# Mutating an antibody Fv against amicyanin

The target is amicyanin from Nitrosocosmicus, possibly a single domain of it: MTINRGDKLIWVNKDFGIHTVTENQGLFGSKALRPDQTFEFTFENAGTYDYHCKLHPEMVGKIIVN

The starting Fv: VH: QVQLVQSGAEVKKPGASVKVSCKASGYTFTGYAINWVRQAPGQGLEWIGVIKPGTGKTWLDQKFKDRVTITVDKSTSTAYMELSSLRSEDTAVYYCARVKSTSLLMEYWGQGTLVTVSS VL: EIVLTQSPATLSLSPGERATLSCRASESVSHGDEHFLNWFQQKPGQPPKLLIHAASTLMSGVPSRFSGSGSGTDFTLTISSLEPEDFAVYFCQQIMKLPQTFGGGTKVEIK

The site comprises target loop residues Lys14, Phe16, Gly17, Ile18, Ala32, Arg34, Pro35, Lys54 and Leu55, plus strand residues Asp36 and Gln37. Binder residues carry H: (heavy) or L: (light), target residues have no prefix, and numbering is sequential along each chain. All structures and outcomes here are computed, and none comes from an assay. Each variant is made from, and compared with, the best design so far, called the template.

1. H:Val99 and L:Gln100 graze Phe16, and L:Met96 rests on Leu55. Might H:Val99 to Ser, L:Met96 to Leu and L:Gln100 to His be expected to weaken binding? Result: No; predicted binding is similar, and the template stays. L:Leu96 keeps Leu55, and L:His100 gains packing against Phe16 while H:Lys52 loses it, perhaps an even trade.

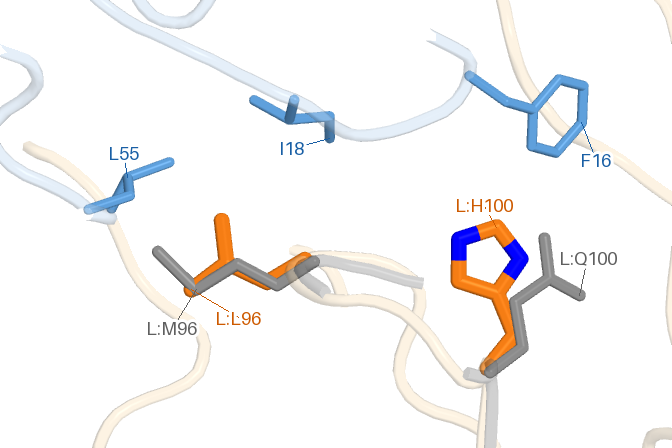
L:Met96 to Leu and L:Gln100 to His, old side chains gray and new orange, with target Phe16, Ile18 and Leu55 in blue. The close-ups each come from a single predicted structure, whose polar contacts are dashed; the text goes by what most predictions agree on, which may be fewer bonds.

2. H:Ala33 contacts Phe16, H:Ser101 skims Phe16 and Arg34 through Asp36, and L:Met96 meets Leu55. What's the verdict on H:Ala33 to Phe, H:Ser101 to Ala and L:Met96 to Ile? Result: Favorable, with stronger predicted binding; this becomes the template. H:Phe33 spans Phe16 and Pro35, and L:Ile96 keeps Leu55. Covering more nonpolar surface may help, though no mutation is isolated.

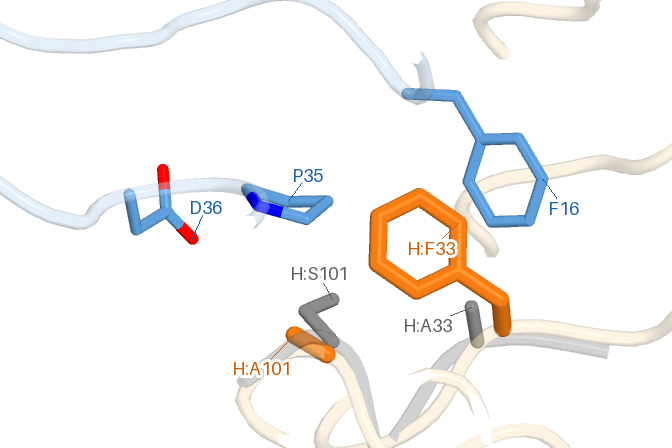
H:Ser101 to Ala and H:Ala33 to Phe, with Phe16, Pro35 and Asp36.

3. H:Phe33 covers Phe16 and Pro35, L:Glu34 forms a salt bridge with Arg34, and L:Phe36 lies across Ile18, Ala32 and Arg34. Do H:Phe33 to Trp, L:Glu34 to Arg and L:Phe36 to Trp leave binding intact? Result: No, predicted binding is severely impaired. The complex cannot be modelled reliably; repulsion from Arg34 and oversized rings are plausible causes.

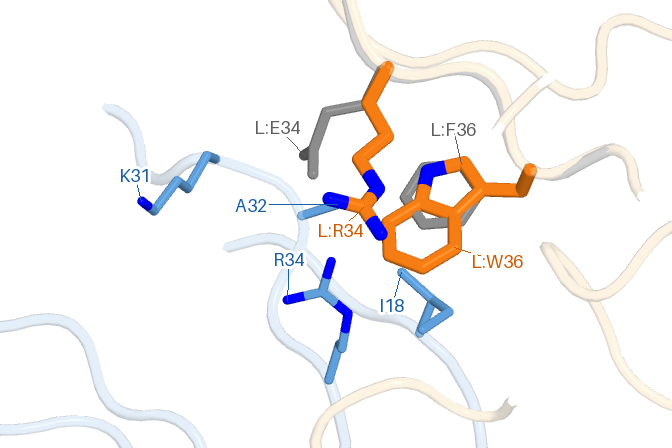
L:Phe36 to Trp and L:Glu34 to Arg, with Ile18, Ala32 and Arg34.

4. H:Leu104 touches Phe16, Ile18, Arg34 and Pro35, L:Phe36 shares Ile18 and Arg34, and L:Ile96 meets Leu55. Does binding survive H:Leu104 to Ile, L:Phe36 to Asp and L:Ile96 to Leu intact? Result: No, it is predicted to weaken. L:Asp36 takes over the Arg34 salt bridge from L:Glu34, so probably nothing repays the lost aromatic packing.

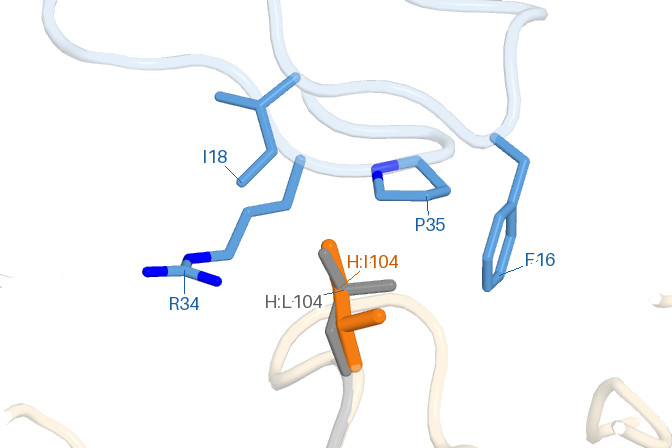
H:Leu104 to Ile, with Phe16, Ile18, Arg34 and Pro35.

5. H:Leu104, L:Glu34 and L:Phe36 all engage Arg34. Is the variant with H:Leu104 to Trp, L:Glu34 to Ile and L:Phe36 to Lys an upgrade or a downgrade? Result: A large predicted downgrade, with no dependable bound structure. Removing an acid and adding a positive charge near Arg34 likely hurts, and tryptophan may crowd the site.

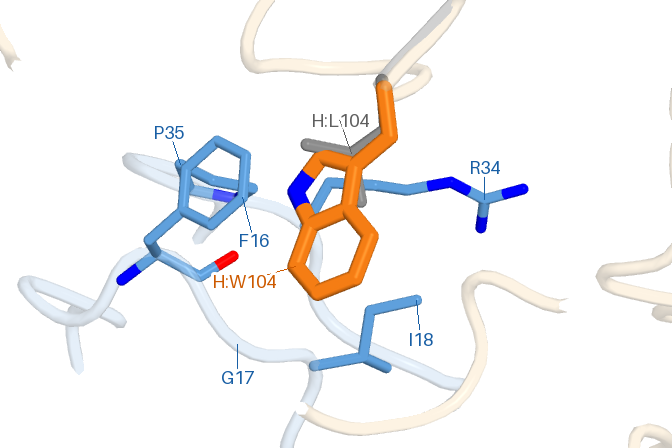
H:Leu104 to Trp, overlaid on the template's pose, with Phe16, Ile18, Arg34 and Pro35.

6. H:Lys52 pairs with Asp36, H:Trp59 hydrogen-bonds to Asp15 and touches Phe16, and L:Gly32 has no lasting contact. Might H:Lys52 to Arg, H:Trp59 to Tyr and L:Gly32 to Glu give poorer binding? Result: No; better binding is expected, and this becomes the template. H:Arg52 keeps the salt bridge and joins H:Tyr59 and H:Lys57 against Phe16, while H:Val99 and H:Leu104 lose that packing. L:Glu32 just reaches Lys54. Arginine's flat, charged tip may help by serving two partners.

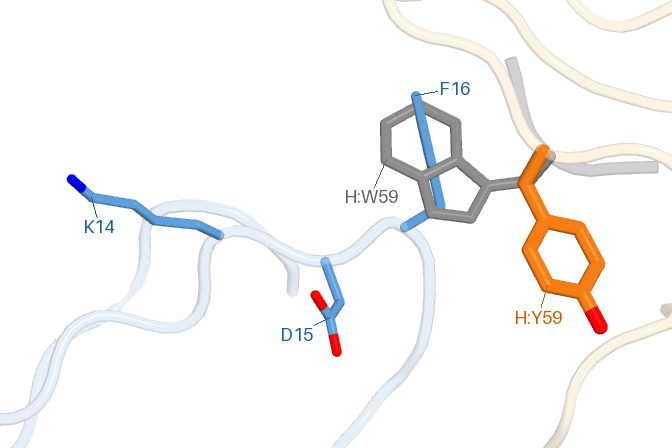
H:Trp59 to Tyr, with Lys14, Asp15 and Phe16.

7. H:Tyr59 contacts Phe16, H:Thr102 contacts Gln37, and L:Ile95 brushes Ile18. What's the verdict on H:Tyr59 to Gln, H:Thr102 to Tyr and L:Ile95 to Leu? Result: Unfavorable, with weaker predicted binding. H:Tyr102 adds a hydrogen bond to the Asp36 backbone and H:Gln59 still meets Phe16, but losing a ring beside Phe16 may cost more than the new contacts return.

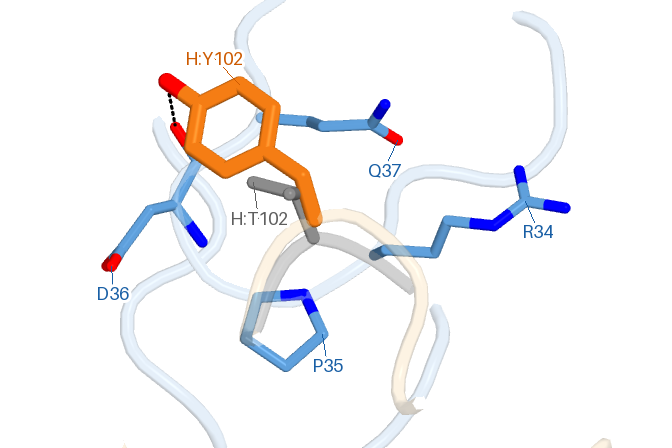
H:Thr102 to Tyr, with Pro35, Asp36 and Gln37.

8. H:Thr58 grazes Phe16, L:Ile96 meets Leu55, and L:Leu98 covers Phe16 and Gly17. Do H:Thr58 to Val, L:Ile96 to Trp and L:Leu98 to Tyr leave binding intact? Result: No, predicted binding falls sharply. L:Trp96 adds Ile18 and L:Tyr98 hydrogen-bonds to the Phe16 backbone, while L:His31 loses Thr20. These contacts hardly explain the drop; the rings may be too bulky.

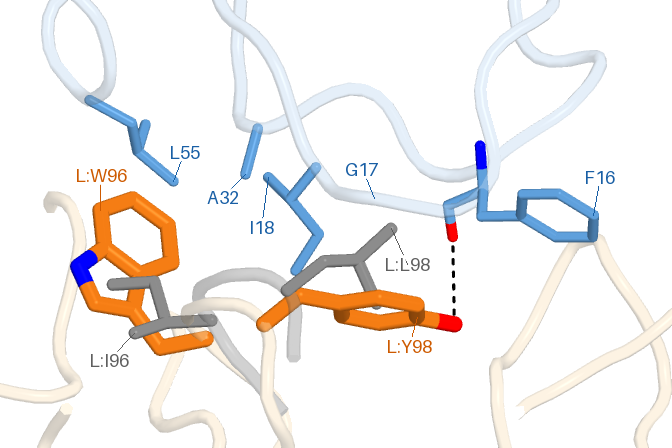
L:Leu98 to Tyr and L:Ile96 to Trp, with Phe16, Gly17, Ile18 and Leu55.

9. H:Val99 has no stable contact, L:His31 touches Thr20, Ala32 and Lys54, and L:Ile96 meets Leu55. Does binding survive H:Val99 to Thr, L:His31 to Ser and L:Ile96 to Leu intact? Result: Yes, it is predicted to improve, and this becomes the template. L:Ser31 only brushes Ala32, L:Leu96 keeps Leu55, and H:Thr99 stays off the target. The contacts offer no clear reason for the gain.

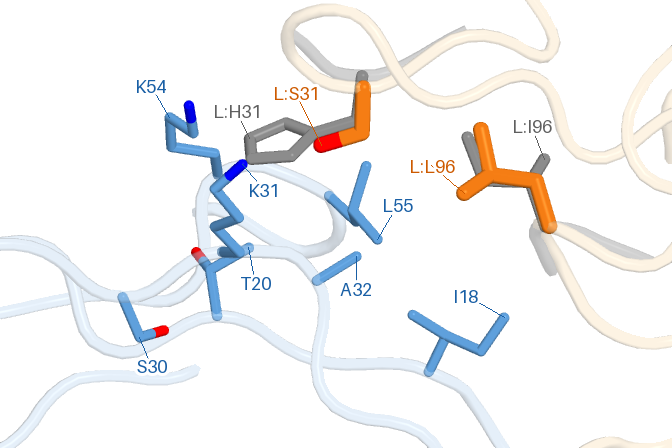
L:His31 to Ser and L:Ile96 to Leu, with Thr20, Ala32, Lys54 and Leu55.

10. H:Tyr59 contacts Phe16, H:Ala101 contacts Pro35, and L:Ser31 skims Ala32. Are the reversions H:Tyr59 to Trp, H:Ala101 to Ser and L:Ser31 to His an upgrade or a downgrade? Result: A large predicted downgrade. H:Trp59 and H:Ser101 hydrogen-bond to Asp15 and Asp36, but Phe16 packing shifts from H:Arg52 and H:Lys57 to H:Trp47 and H:Leu104, possibly a poorer fit.

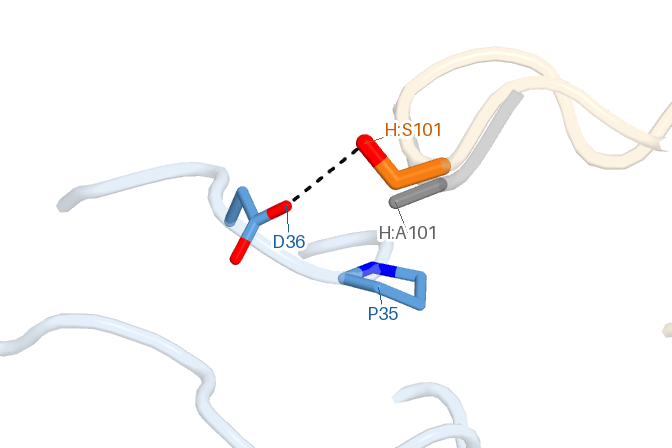
H:Ala101 to Ser, with Pro35 and Asp36.

11. H:Phe33 and H:Tyr59 touch Phe16, and H:Leu104 covers Ile18 and Pro35. Might H:Phe33 to Met, H:Tyr59 to Phe and H:Leu104 to Gly weaken binding? Result: Yes, much poorer binding is expected. H:Met33 and H:Phe59 keep their partners, but H:Gly104 loses contact, probably leaving a hydrophobic gap. L:Lys97 also loses its hydrogen bond to the Leu55 backbone.

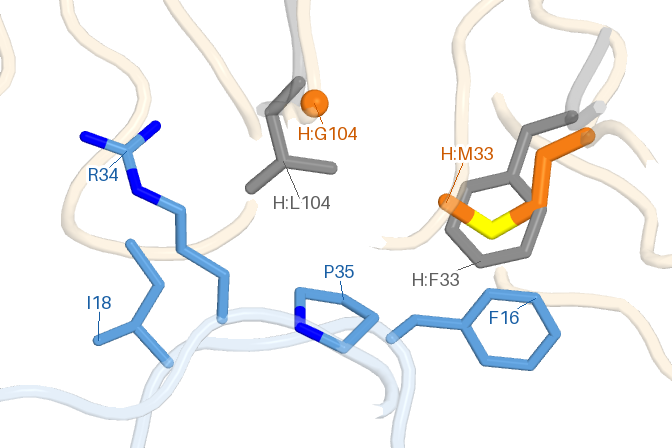
H:Phe33 to Met and H:Leu104 to Gly, with Phe16, Ile18 and Pro35.

12. H:Arg52 engages Phe16 and Asp36, L:Ser31 skims Ala32, and L:Leu96 meets Leu55. What's the verdict on H:Arg52 to Ser, L:Ser31 to Ala and L:Leu96 to Asn? Result: Unfavorable, with far weaker predicted binding. H:Ser52 keeps Phe16, and both new light-chain residues touch Leu55. The lost salt bridge and a polar amide against leucine are likely costs.

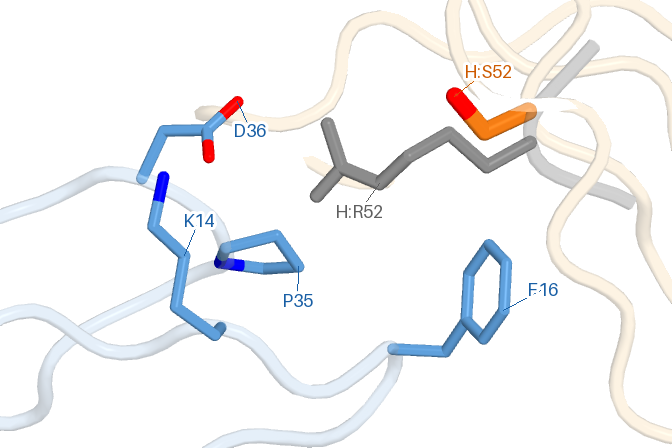
H:Arg52 to Ser, with Lys14, Phe16 and Asp36.

13. H:Val50 and H:Arg52 contact Phe16, the arginine also pairs with Asp36, and H:Thr102 lies against Asp36 and Gln37. Do H:Val50 to Phe, H:Arg52 to Leu and H:Thr102 to Glu leave binding intact? Result: No, predicted binding suffers greatly. H:Glu102 makes a backbone hydrogen bond to Arg34, but the Asp36 salt bridge disappears. H:Tyr59 loses Phe16, perhaps crowded out by H:Phe50.

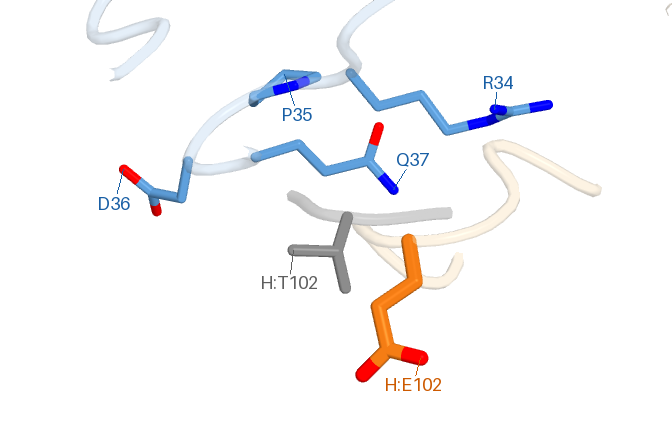
H:Thr102 to Glu, with Arg34, Asp36 and Gln37.

14. H:Leu104 and L:Phe36 share Ile18, and L:Leu98 covers Phe16 and Gly17. Does binding survive H:Leu104 to Ala, L:Phe36 to Asn and L:Leu98 to Phe intact? Result: No, it is predicted to weaken drastically. The binder's placement is uncertain, but stripping the nonpolar cover from Ile18 is a reasonable suspect.

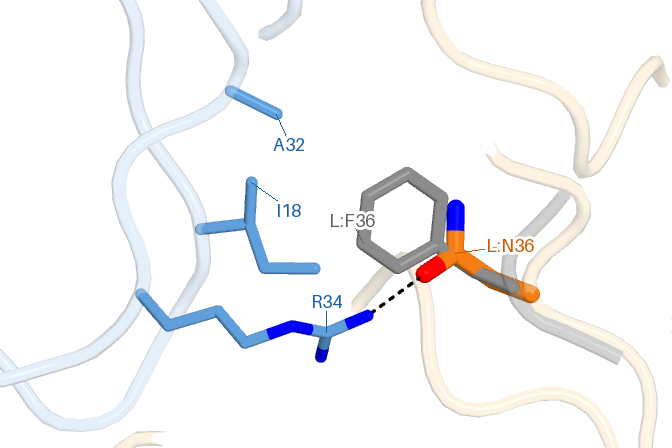
L:Phe36 to Asn, with Ile18, Ala32 and Arg34.

15. H:Phe33 spans Phe16 and Pro35, H:Ala101 touches Pro35, and L:Ile95 brushes Ile18. Is the variant with H:Phe33 to Met, H:Ala101 to Pro and L:Ile95 to Ser an upgrade or a downgrade? Result: A predicted downgrade. H:Pro101 adds Asp36, but H:Met33 loses Pro35 here, suggesting that a flexible chain covers this patch less reliably than a ring.

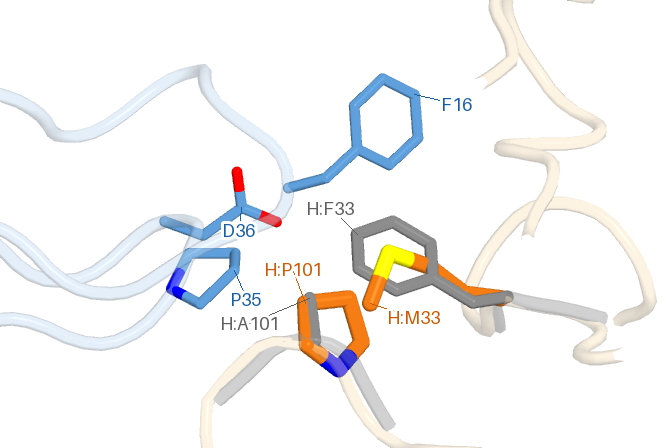
H:Ala101 to Pro and H:Phe33 to Met, with Phe16, Pro35 and Asp36.

16. H:Thr58 grazes Phe16, H:Ser103 grazes Arg34, and L:Leu96 meets Leu55. Might H:Thr58 to Ser, H:Ser103 to Gly and L:Leu96 to Phe weaken binding? Result: Yes, poorer binding is expected. L:Phe96 keeps Leu55, but H:Gly103 loses contact, H:Lys57 leaves Phe16, and H:Arg52 sits near Lys14, where like charges may repel.

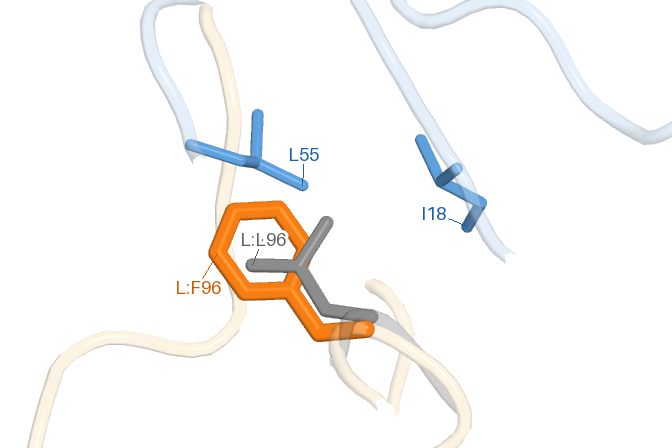
L:Leu96 to Phe, with Ile18 and Leu55.

17. H:Ile51 skims Phe16, H:Ser103 skims Arg34, and L:Asp33 has no persistent contact. What's the verdict on H:Ile51 to Ala, H:Ser103 to Pro and L:Asp33 to Glu? Result: Unfavorable, with far weaker predicted binding. Contacts do not explain it: these three barely change theirs, and H:Thr102 gains some. The binder's own packing or loop shape may suffer.

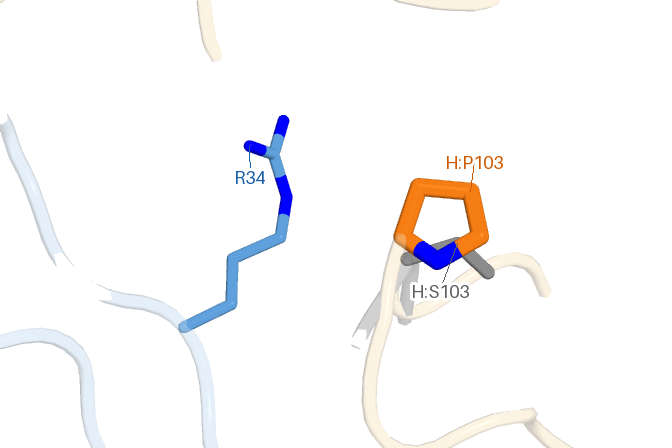
H:Ser103 to Pro, with Arg34.

18. H:Ile51 skims Phe16, H:Arg52 engages Phe16 and Asp36, and H:Ala101 touches Pro35. Do H:Ile51 to Val, H:Arg52 to Tyr and H:Ala101 to Val leave binding intact? Result: No, predicted binding is impaired. H:Tyr52 keeps Phe16 and H:Val101 reaches Asp36, but packing probably cannot replace the salt bridge.

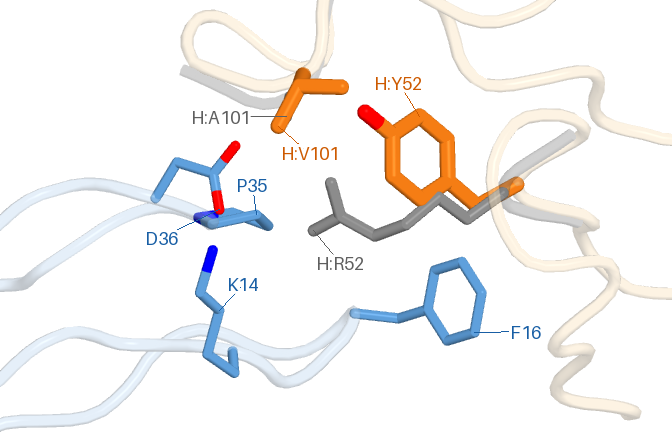
H:Ala101 to Val and H:Arg52 to Tyr, with Phe16, Pro35 and Asp36.

The best design is variant 9, which builds on variants 2 and 6 and is predicted to bind far better than the start: VH: QVQLVQSGAEVKKPGASVKVSCKASGYTFTGYFINWVRQAPGQGLEWIGVIRPGTGKTYLDQKFKDRVTITVDKSTSTAYMELSSLRSEDTAVYYCARTKATSLLMEYWGQGTLVTVSS VL: EIVLTQSPATLSLSPGERATLSCRASESVSSEDEHFLNWFQQKPGQPPKLLIHAASTLMSGVPSRFSGSGSGTDFTLTISSLEPEDFAVYFCQQILKLPQTFGGGTKVEIK

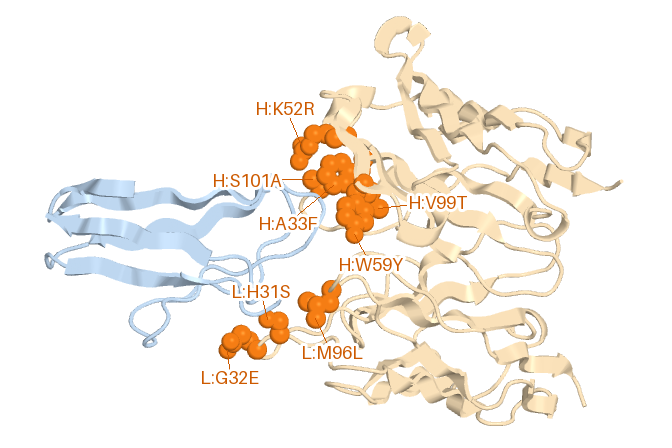
The final complex, target pale blue and binder pale orange, with side chains that differ from the start as orange spheres.

Because mutations come in groups, each position's preference is an inference. The predictions favor enclosing Phe16 with aromatic H:Phe33 and H:Tyr59, aliphatic H:Val50 and L:Leu98, and the long side chains of H:Arg52 and H:Lys57. Nonpolar cover continues with H:Leu104 and L:Phe36 over Ile18, small H:Ala101 beside Pro35, and medium-sized L:Leu96 on Leu55, whose backbone hydrogen-bonds to L:Lys97. Complementary charges complete the modelled interface: H:Arg52 with Asp36, L:Glu34 with Arg34, and L:Glu32, next to a small L:Ser31, with Lys54.

The predictions disfavor an uncharged residue at H:52, positive charge facing Arg34, polar replacements for L:Phe36, shrinking H:Leu104, and large rings at L:96 or L:98. Extra hydrogen bonds alone are a poor guide to stronger predicted binding.